An arginine stands on a beta strand of an archaeal class IV adenylate cyclase, its long, positively charged side chain next to a run of isoleucine, phenylalanine and valine. That mix of charge and grease is the site for a 72-residue helical minibinder. All structures and binding outcomes described here are computed, and none has been measured.

The target sequence is: MQRSLKNNLEIEIKARVQSLQDVEKKIIEMGGIFVREELQEDEYFSHPCRDFANTDEALRLRKNGSNIILTYKGKRIDNITKTREEYEAIVNREIREILIKLGFSPFASISKTRKIYILGDIEISLDNVKELGSFVEIETHGDYKDGKERIMDLAKKLSLGNLEKRSYLEMVVNKDG

The binder starts as: LSEEEERRLREIARKGIEEYRDEFLAAKTNREKQRLRDILEKKYMLTPRELKRLVGLLAERIEEIRAEEAAQ

In the starting model, Asp38 and Glu41 on the binder's second helix form salt bridges with that arginine, target Arg36. On the same helix, Gln34 and Arg37 hydrogen-bond to the target's backbone, and Asn30 rests against target Phe34. From the third helix, Leu51, Val55 and Ala59 lie against target Arg36, Val35 and Ile33 respectively, while Lys52 pairs with target Glu123. Each step makes one or more replacements in the parent, the best design up to that point.

What happens when the binder loses a long side chain through Arg31Gly? Predicted binding is much stronger, and this design becomes the parent. Position 31 lies in the second helix, where neither arginine nor glycine keeps a steady hold on the target. Glycine usually destabilizes a helix, and the contacts do not explain the gain.

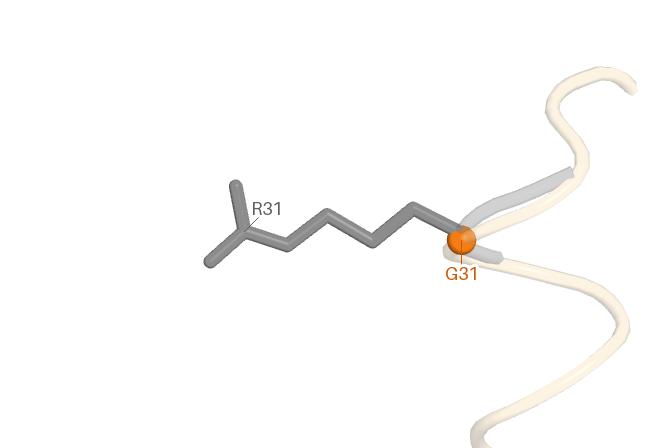
Arg31Gly, with no target residue near enough to draw; close-ups show the old side chain in gray, the new one in orange and any target residues in blue. Throughout, dashed lines are the polar contacts of just the one model drawn; the discussion ignores those that don't recur across predictions.

How does Gln34Arg fare, one turn along the helix? It scores far below the parent. The glutamine leans on target Arg36 and hydrogen-bonds to the backbone of target Glu37, whereas the arginine variant cannot be placed reliably. Plausibly the replacement disrupts that bond while bringing a positive charge up against another.

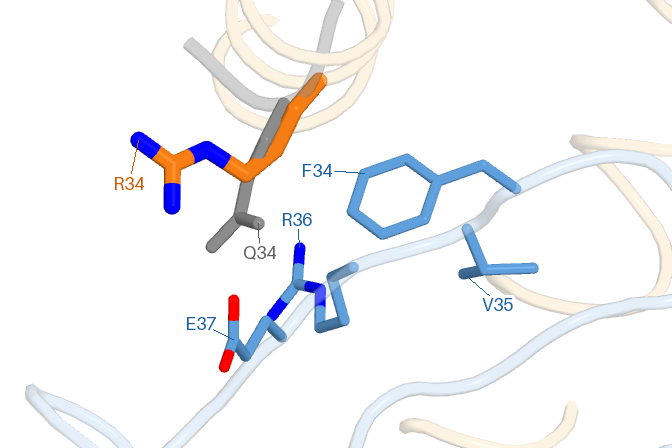
Gln34Arg, with target Phe34, Val35, Arg36 and Glu37.

What about changing both contact helices with Asn30Ile/Lys52Asn? Computed binding goes down. Ile30 still touches target Phe34. Lys52 lies against target Ile116 and makes a salt bridge with Glu123; the shorter, neutral Asn52 instead hydrogen-bonds to target Arg36 and Glu123.

The whole binder also shifts. Its Thr47 and Arg53 meet target Ile90 and Asp121, but its Gln34 lets go of target Arg36 and the Glu37 backbone, and its Asp38 loses the salt bridge. That looks like a poor exchange, though neither replacement can be blamed alone.

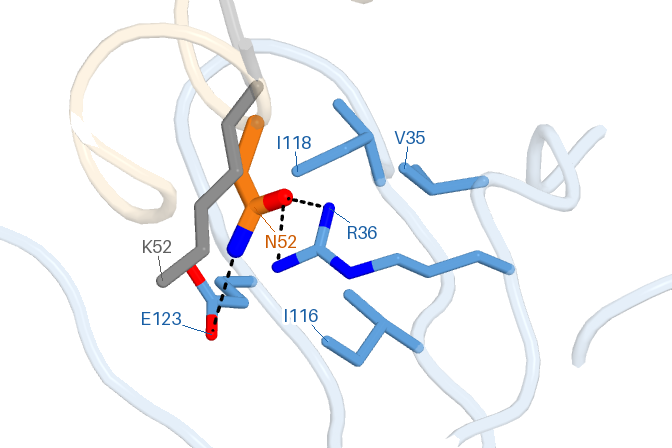
Lys52Asn, with target Val35, Arg36, Ile116, Ile118 and Glu123.

Does one extra carbon matter in Val55Leu? The replacement is predicted to be severely damaging. The binder's valine sits in the third helix against target Val35, and with leucine there is no dependable model of the complex. Both side chains are hydrophobic, so the likely trouble is shape: leucine reaches farther and may hold the helix off the strand.

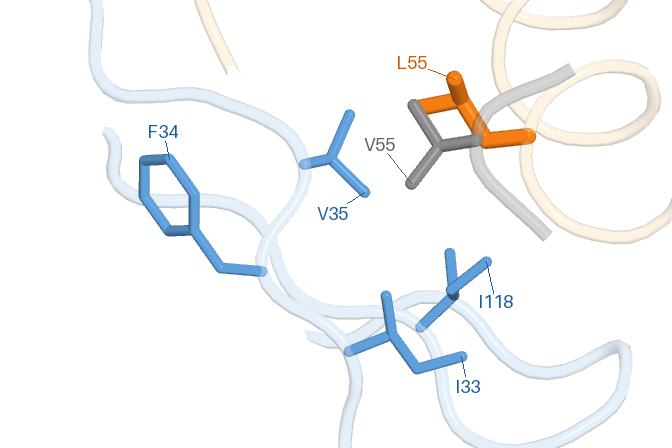
Val55Leu, with target Ile33, Phe34, Val35 and Ile118.

What comes of turning an amide into an acid with Asn30Asp? Predicted binding is much weaker. Aspartate is nearly the same size as asparagine and keeps the contact with target Phe34, which points to charge as the cause. A carboxylate is costly to shield from water, and an aromatic ring offers little in return.

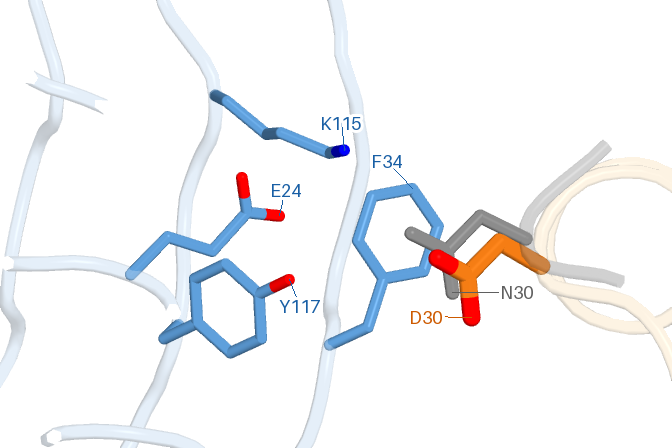
Asn30Asp, with target Glu24, Phe34, Lys115 and Tyr117.

And if that acid comes with a new lysine, as Asn30Asp/Leu51Lys? The pair scores far below the parent. The original residues touch target Phe34 and Arg36, but the variant finds no convincing position. A lysine at 51 could repel target Arg36, although Asn30Asp causes a large drop by itself, so the lysine's share is unknown.

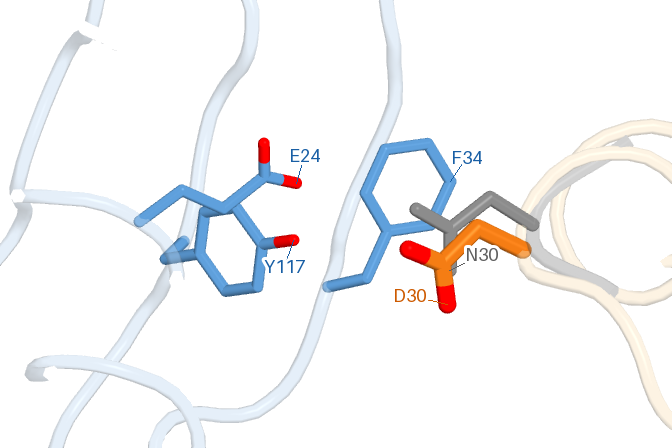
Asn30Asp in the double variant, laid onto the parent's pose, with target Glu24, Phe34 and Tyr117.

How does the third helix respond to Val55Asp? Computed binding goes down sharply. Valine gives target Val35 a nonpolar partner, and with aspartate the binder's placement becomes uncertain. Aspartate is about as small as valine, so together with the leucine result this suggests that position 55 needs to be both compact and nonpolar.

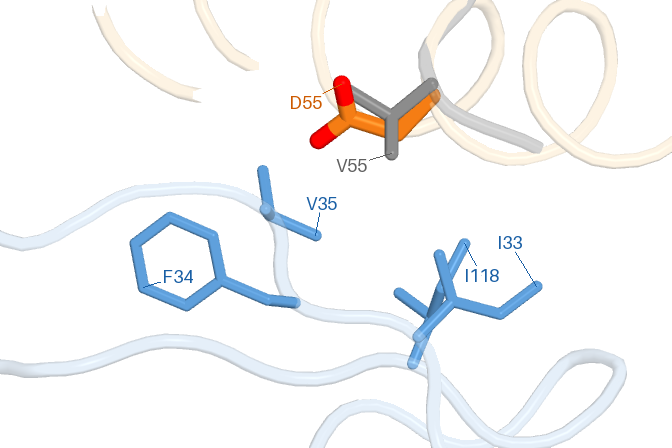
Val55Asp laid onto the parent's pose, with target Ile33, Phe34, Val35 and Ile118.

What does a hydrophobic side chain do in Asn30Leu? Predicted binding is weaker. Leucine lies against target Phe34 just as asparagine does, and adds no new partner. It would seem a natural match for an aromatic ring, so the neutral amide may supply something that the contacts do not reveal.

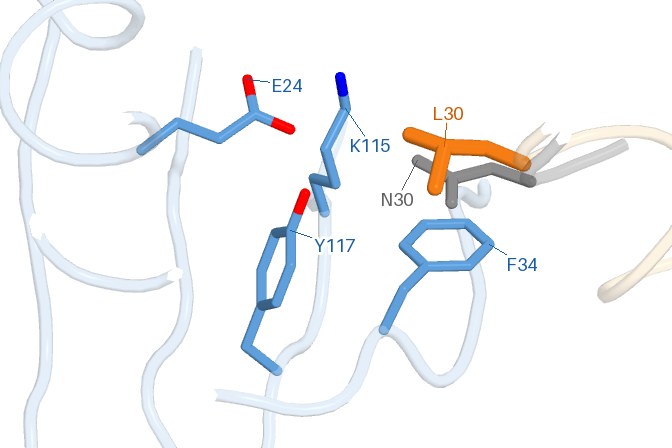
Asn30Leu, with target Glu24, Phe34, Lys115 and Tyr117.

What if ring meets ring, through Asn30Phe? This design also scores below the parent. The new phenylalanine does reach target Phe34, and aromatic pairs often stack well, but asparagine already touches that residue. More hydrophobic surface at position 30 apparently fails to make up for the amide.

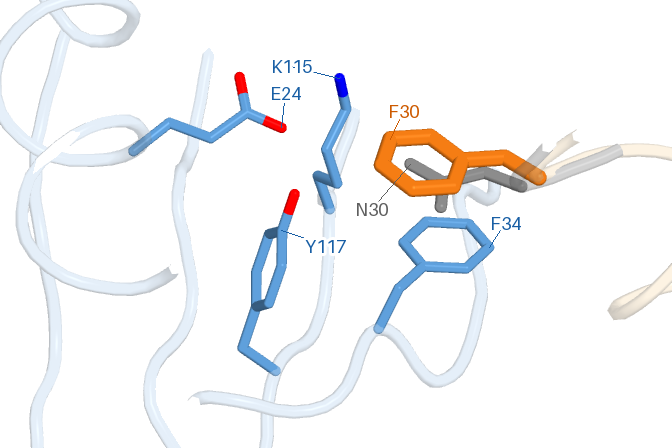
Asn30Phe, with target Glu24, Phe34, Lys115 and Tyr117.

How does Leu51Tyr/Val55Ala fare, enlarging one side chain and shrinking another? It is predicted to be advantageous, and both replacements pass into the new parent. Leu51 touches only target Arg36, while Tyr51 spans Val35 and Arg36. A turn farther along the third helix, Ala55 keeps the contact with target Val35.

A flat tyrosine ring is well suited to lying along an arginine, and alanine may leave it room to settle. This step alone cannot divide the credit between them.

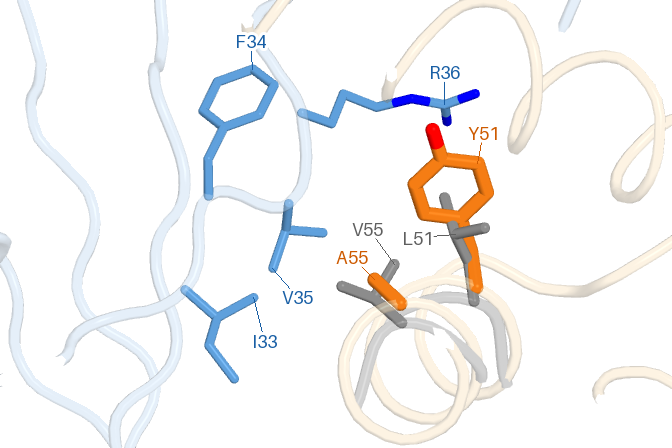
Leu51Tyr/Val55Ala, with target Ile33, Phe34, Val35 and Arg36.

What follows from a larger ring, Tyr51Trp? Computed binding goes down. Tryptophan keeps the contacts with target Val35 and Arg36 and extends to Ile116, but binder Arg37 loses its hydrogen bond to the backbone of target Val35. The extra bulk may nudge the second helix out of position, costing more than the added contact returns.

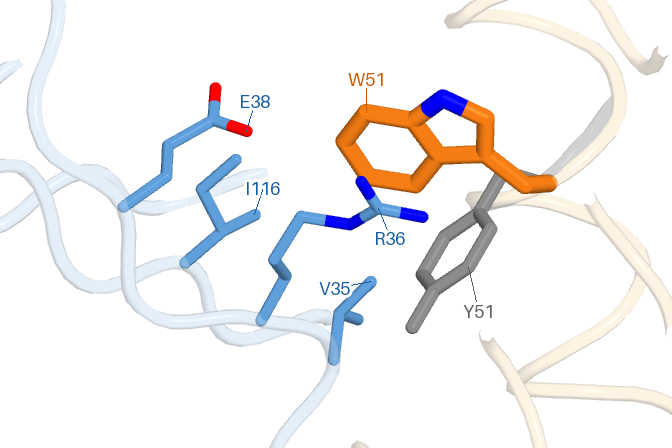
Tyr51Trp, with target Val35, Arg36, Glu38 and Ile116.

What is the effect of trimming to a methyl group with Asn30Ala? Predicted binding is far weaker. Alanine still touches target Phe34, and binder Arg37 even gains a contact with target Val35, so the contacts offer no clear explanation. Since leucine and phenylalanine cost less in the earlier parent, alanine may simply cover too little of the ring.

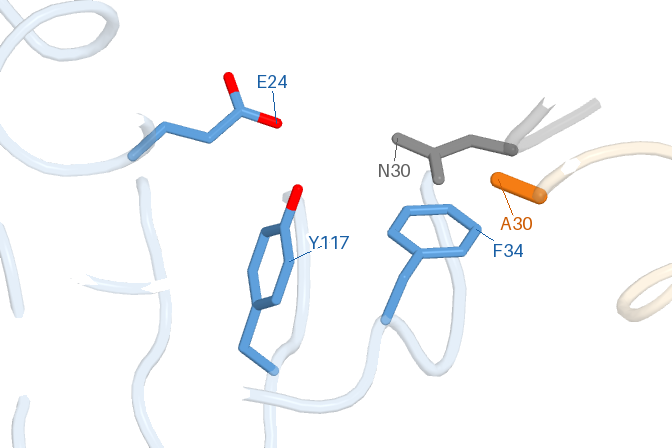
Asn30Ala, with target Glu24, Phe34 and Tyr117.

How about Leu46Val, in the loop between the contact helices? It scores below the parent. Leucine only grazes target Ile90, and valine has no lasting contact, although neighbouring binder Thr47 now settles against Ile90. So small a change at the interface hints that leucine matters more for the shape of the binder's own loop.

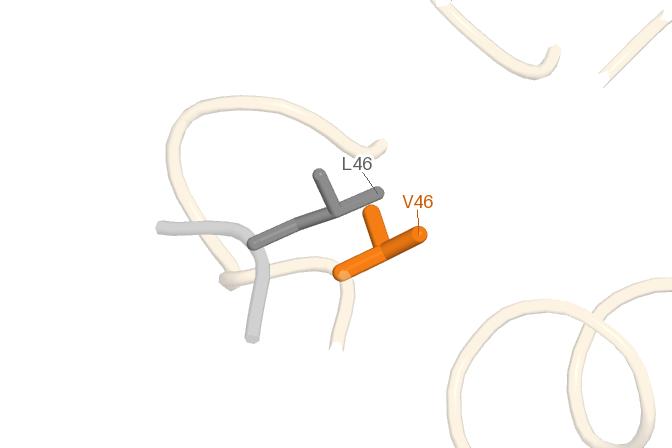
Leu46Val, with no target residue near enough to draw.

Does Arg49His, early in the third helix, make a difference? Computed binding is essentially unchanged, and the parent keeps its arginine. That side chain just brushes target Glu86 and His141, while histidine holds on to neither. Binder Thr47 again picks up target Ile90. The arginine's glancing contacts seem to be worth little.

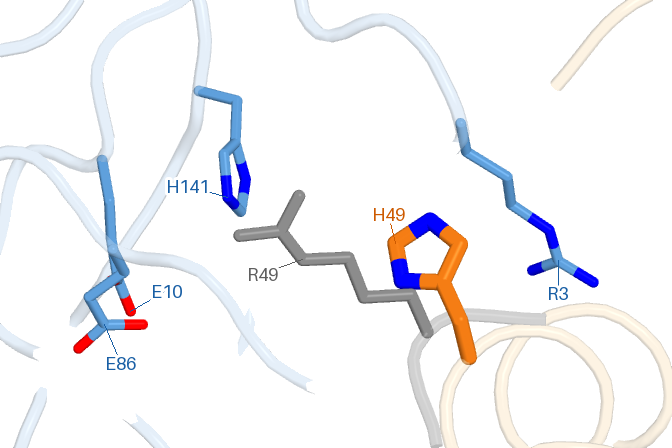
Arg49His, with target Arg3, Glu10, Glu86 and His141.

What happens when Tyr51Leu restores the original leucine and leaves Ala55 in place? Computed binding goes down steeply. Leucine retains target Arg36 but no longer reaches Val35, and binder Arg37 loses its hydrogen bond to the Val35 backbone.

This step isolates the tyrosine and shows that it matters greatly alongside Ala55. Both leucine and tryptophan forfeit the same hydrogen bond, which suggests that tyrosine has the size to seat the binder closely against the strand.

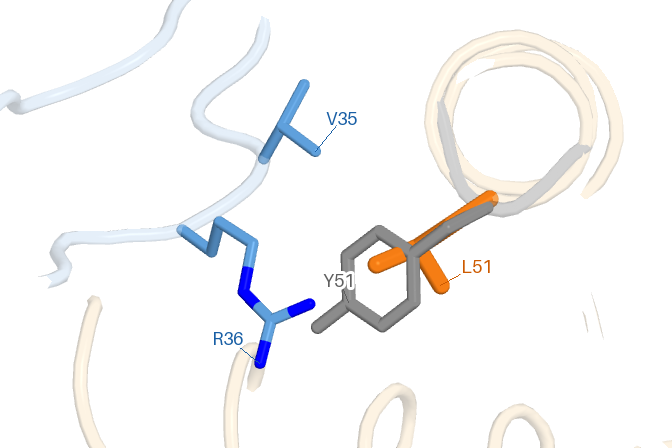
Tyr51Leu, with target Val35 and Arg36.

What does Ala59His do, farther along the third helix? Predicted binding is stronger, and the histidine is carried forward. Both old and new residues lie against target Ile33, so no new partner is involved. The imidazole ring probably covers more of the isoleucine than a methyl group can, while staying polar enough to face water.

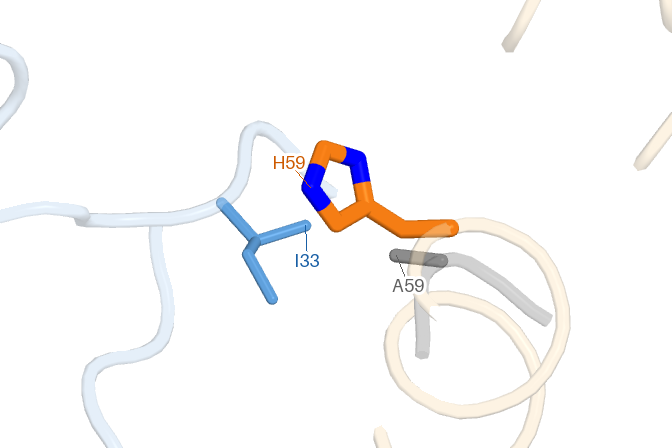
Ala59His, with target Ile33.

How does the largest side chain fare in Asn30Trp? It is predicted to be highly damaging. The parent's asparagine rests on target Phe34, but with tryptophan no trustworthy arrangement of the two proteins emerges. Phenylalanine at this position still allows a defined complex, so the double ring may exceed the space available.

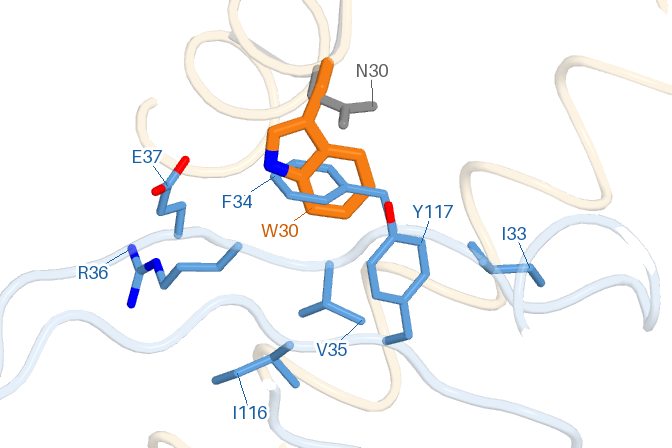
Asn30Trp laid onto the parent's pose, with target Ile33 through Glu37, Ile116 and Tyr117.

What about removing a charge from the second helix with Lys42Thr? The replacement is predicted to be tolerated, scoring about level with the parent, which stays as it is. Lysine makes only a faint contact with Ser66 in a target loop, and threonine makes none that persists. That contact appears dispensable.

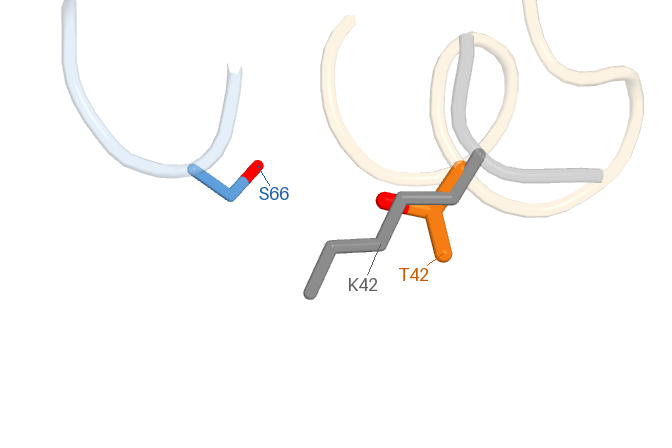
Lys42Thr, with target Ser66.

The best design overall carries Arg31Gly/Leu51Tyr/Val55Ala/Ala59His. It scores far above the starting binder, and its interface is modelled with confidence.

Its sequence is: LSEEEERRLREIARKGIEEYRDEFLAAKTNGEKQRLRDILEKKYMLTPREYKRLAGLLHERIEEIRAEEAAQ

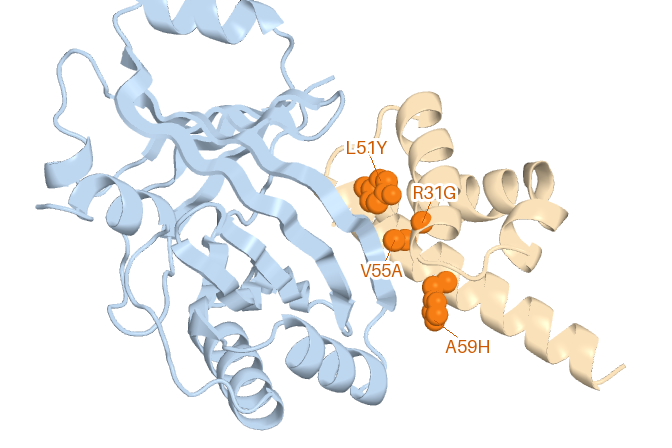
The final complex, with the target in pale blue, the binder in pale orange and the side chains that differ from the start as orange spheres.

Against this target, the predictions favor a binder that follows the strand from Ile33 to Glu37 and engages both its side chains and its backbone. The binder's second helix supplies most of the polar contacts. Acidic residues at 38 and 41 pair with target Arg36, Gln34 hydrogen-bonds to the backbone of target Glu37, and Arg37 does the same at target Phe34 and Val35. At binder position 30, neutral asparagine outperforms every alternative tried, whether smaller, greasier or charged. Glycine is strongly preferred to arginine at 31, for reasons the interface leaves unexplained.

On the third helix, the predictions favor carefully sized side chains: tyrosine at 51 across target Val35 and Arg36, a small nonpolar residue at 55, and histidine at 59 over target Ile33, with Lys52 kept opposite target Glu123. Binder positions 49 and 42 each accept the replacement tried, while the loop does better with leucine than valine at 46. The changes to avoid, as modelled, are a new positive charge beside target Arg36, an acid against target Phe34 or Val35, extra bulk at binder positions 30 or 55, and any replacement that gains side-chain contact at the price of a hydrogen bond to the strand's backbone.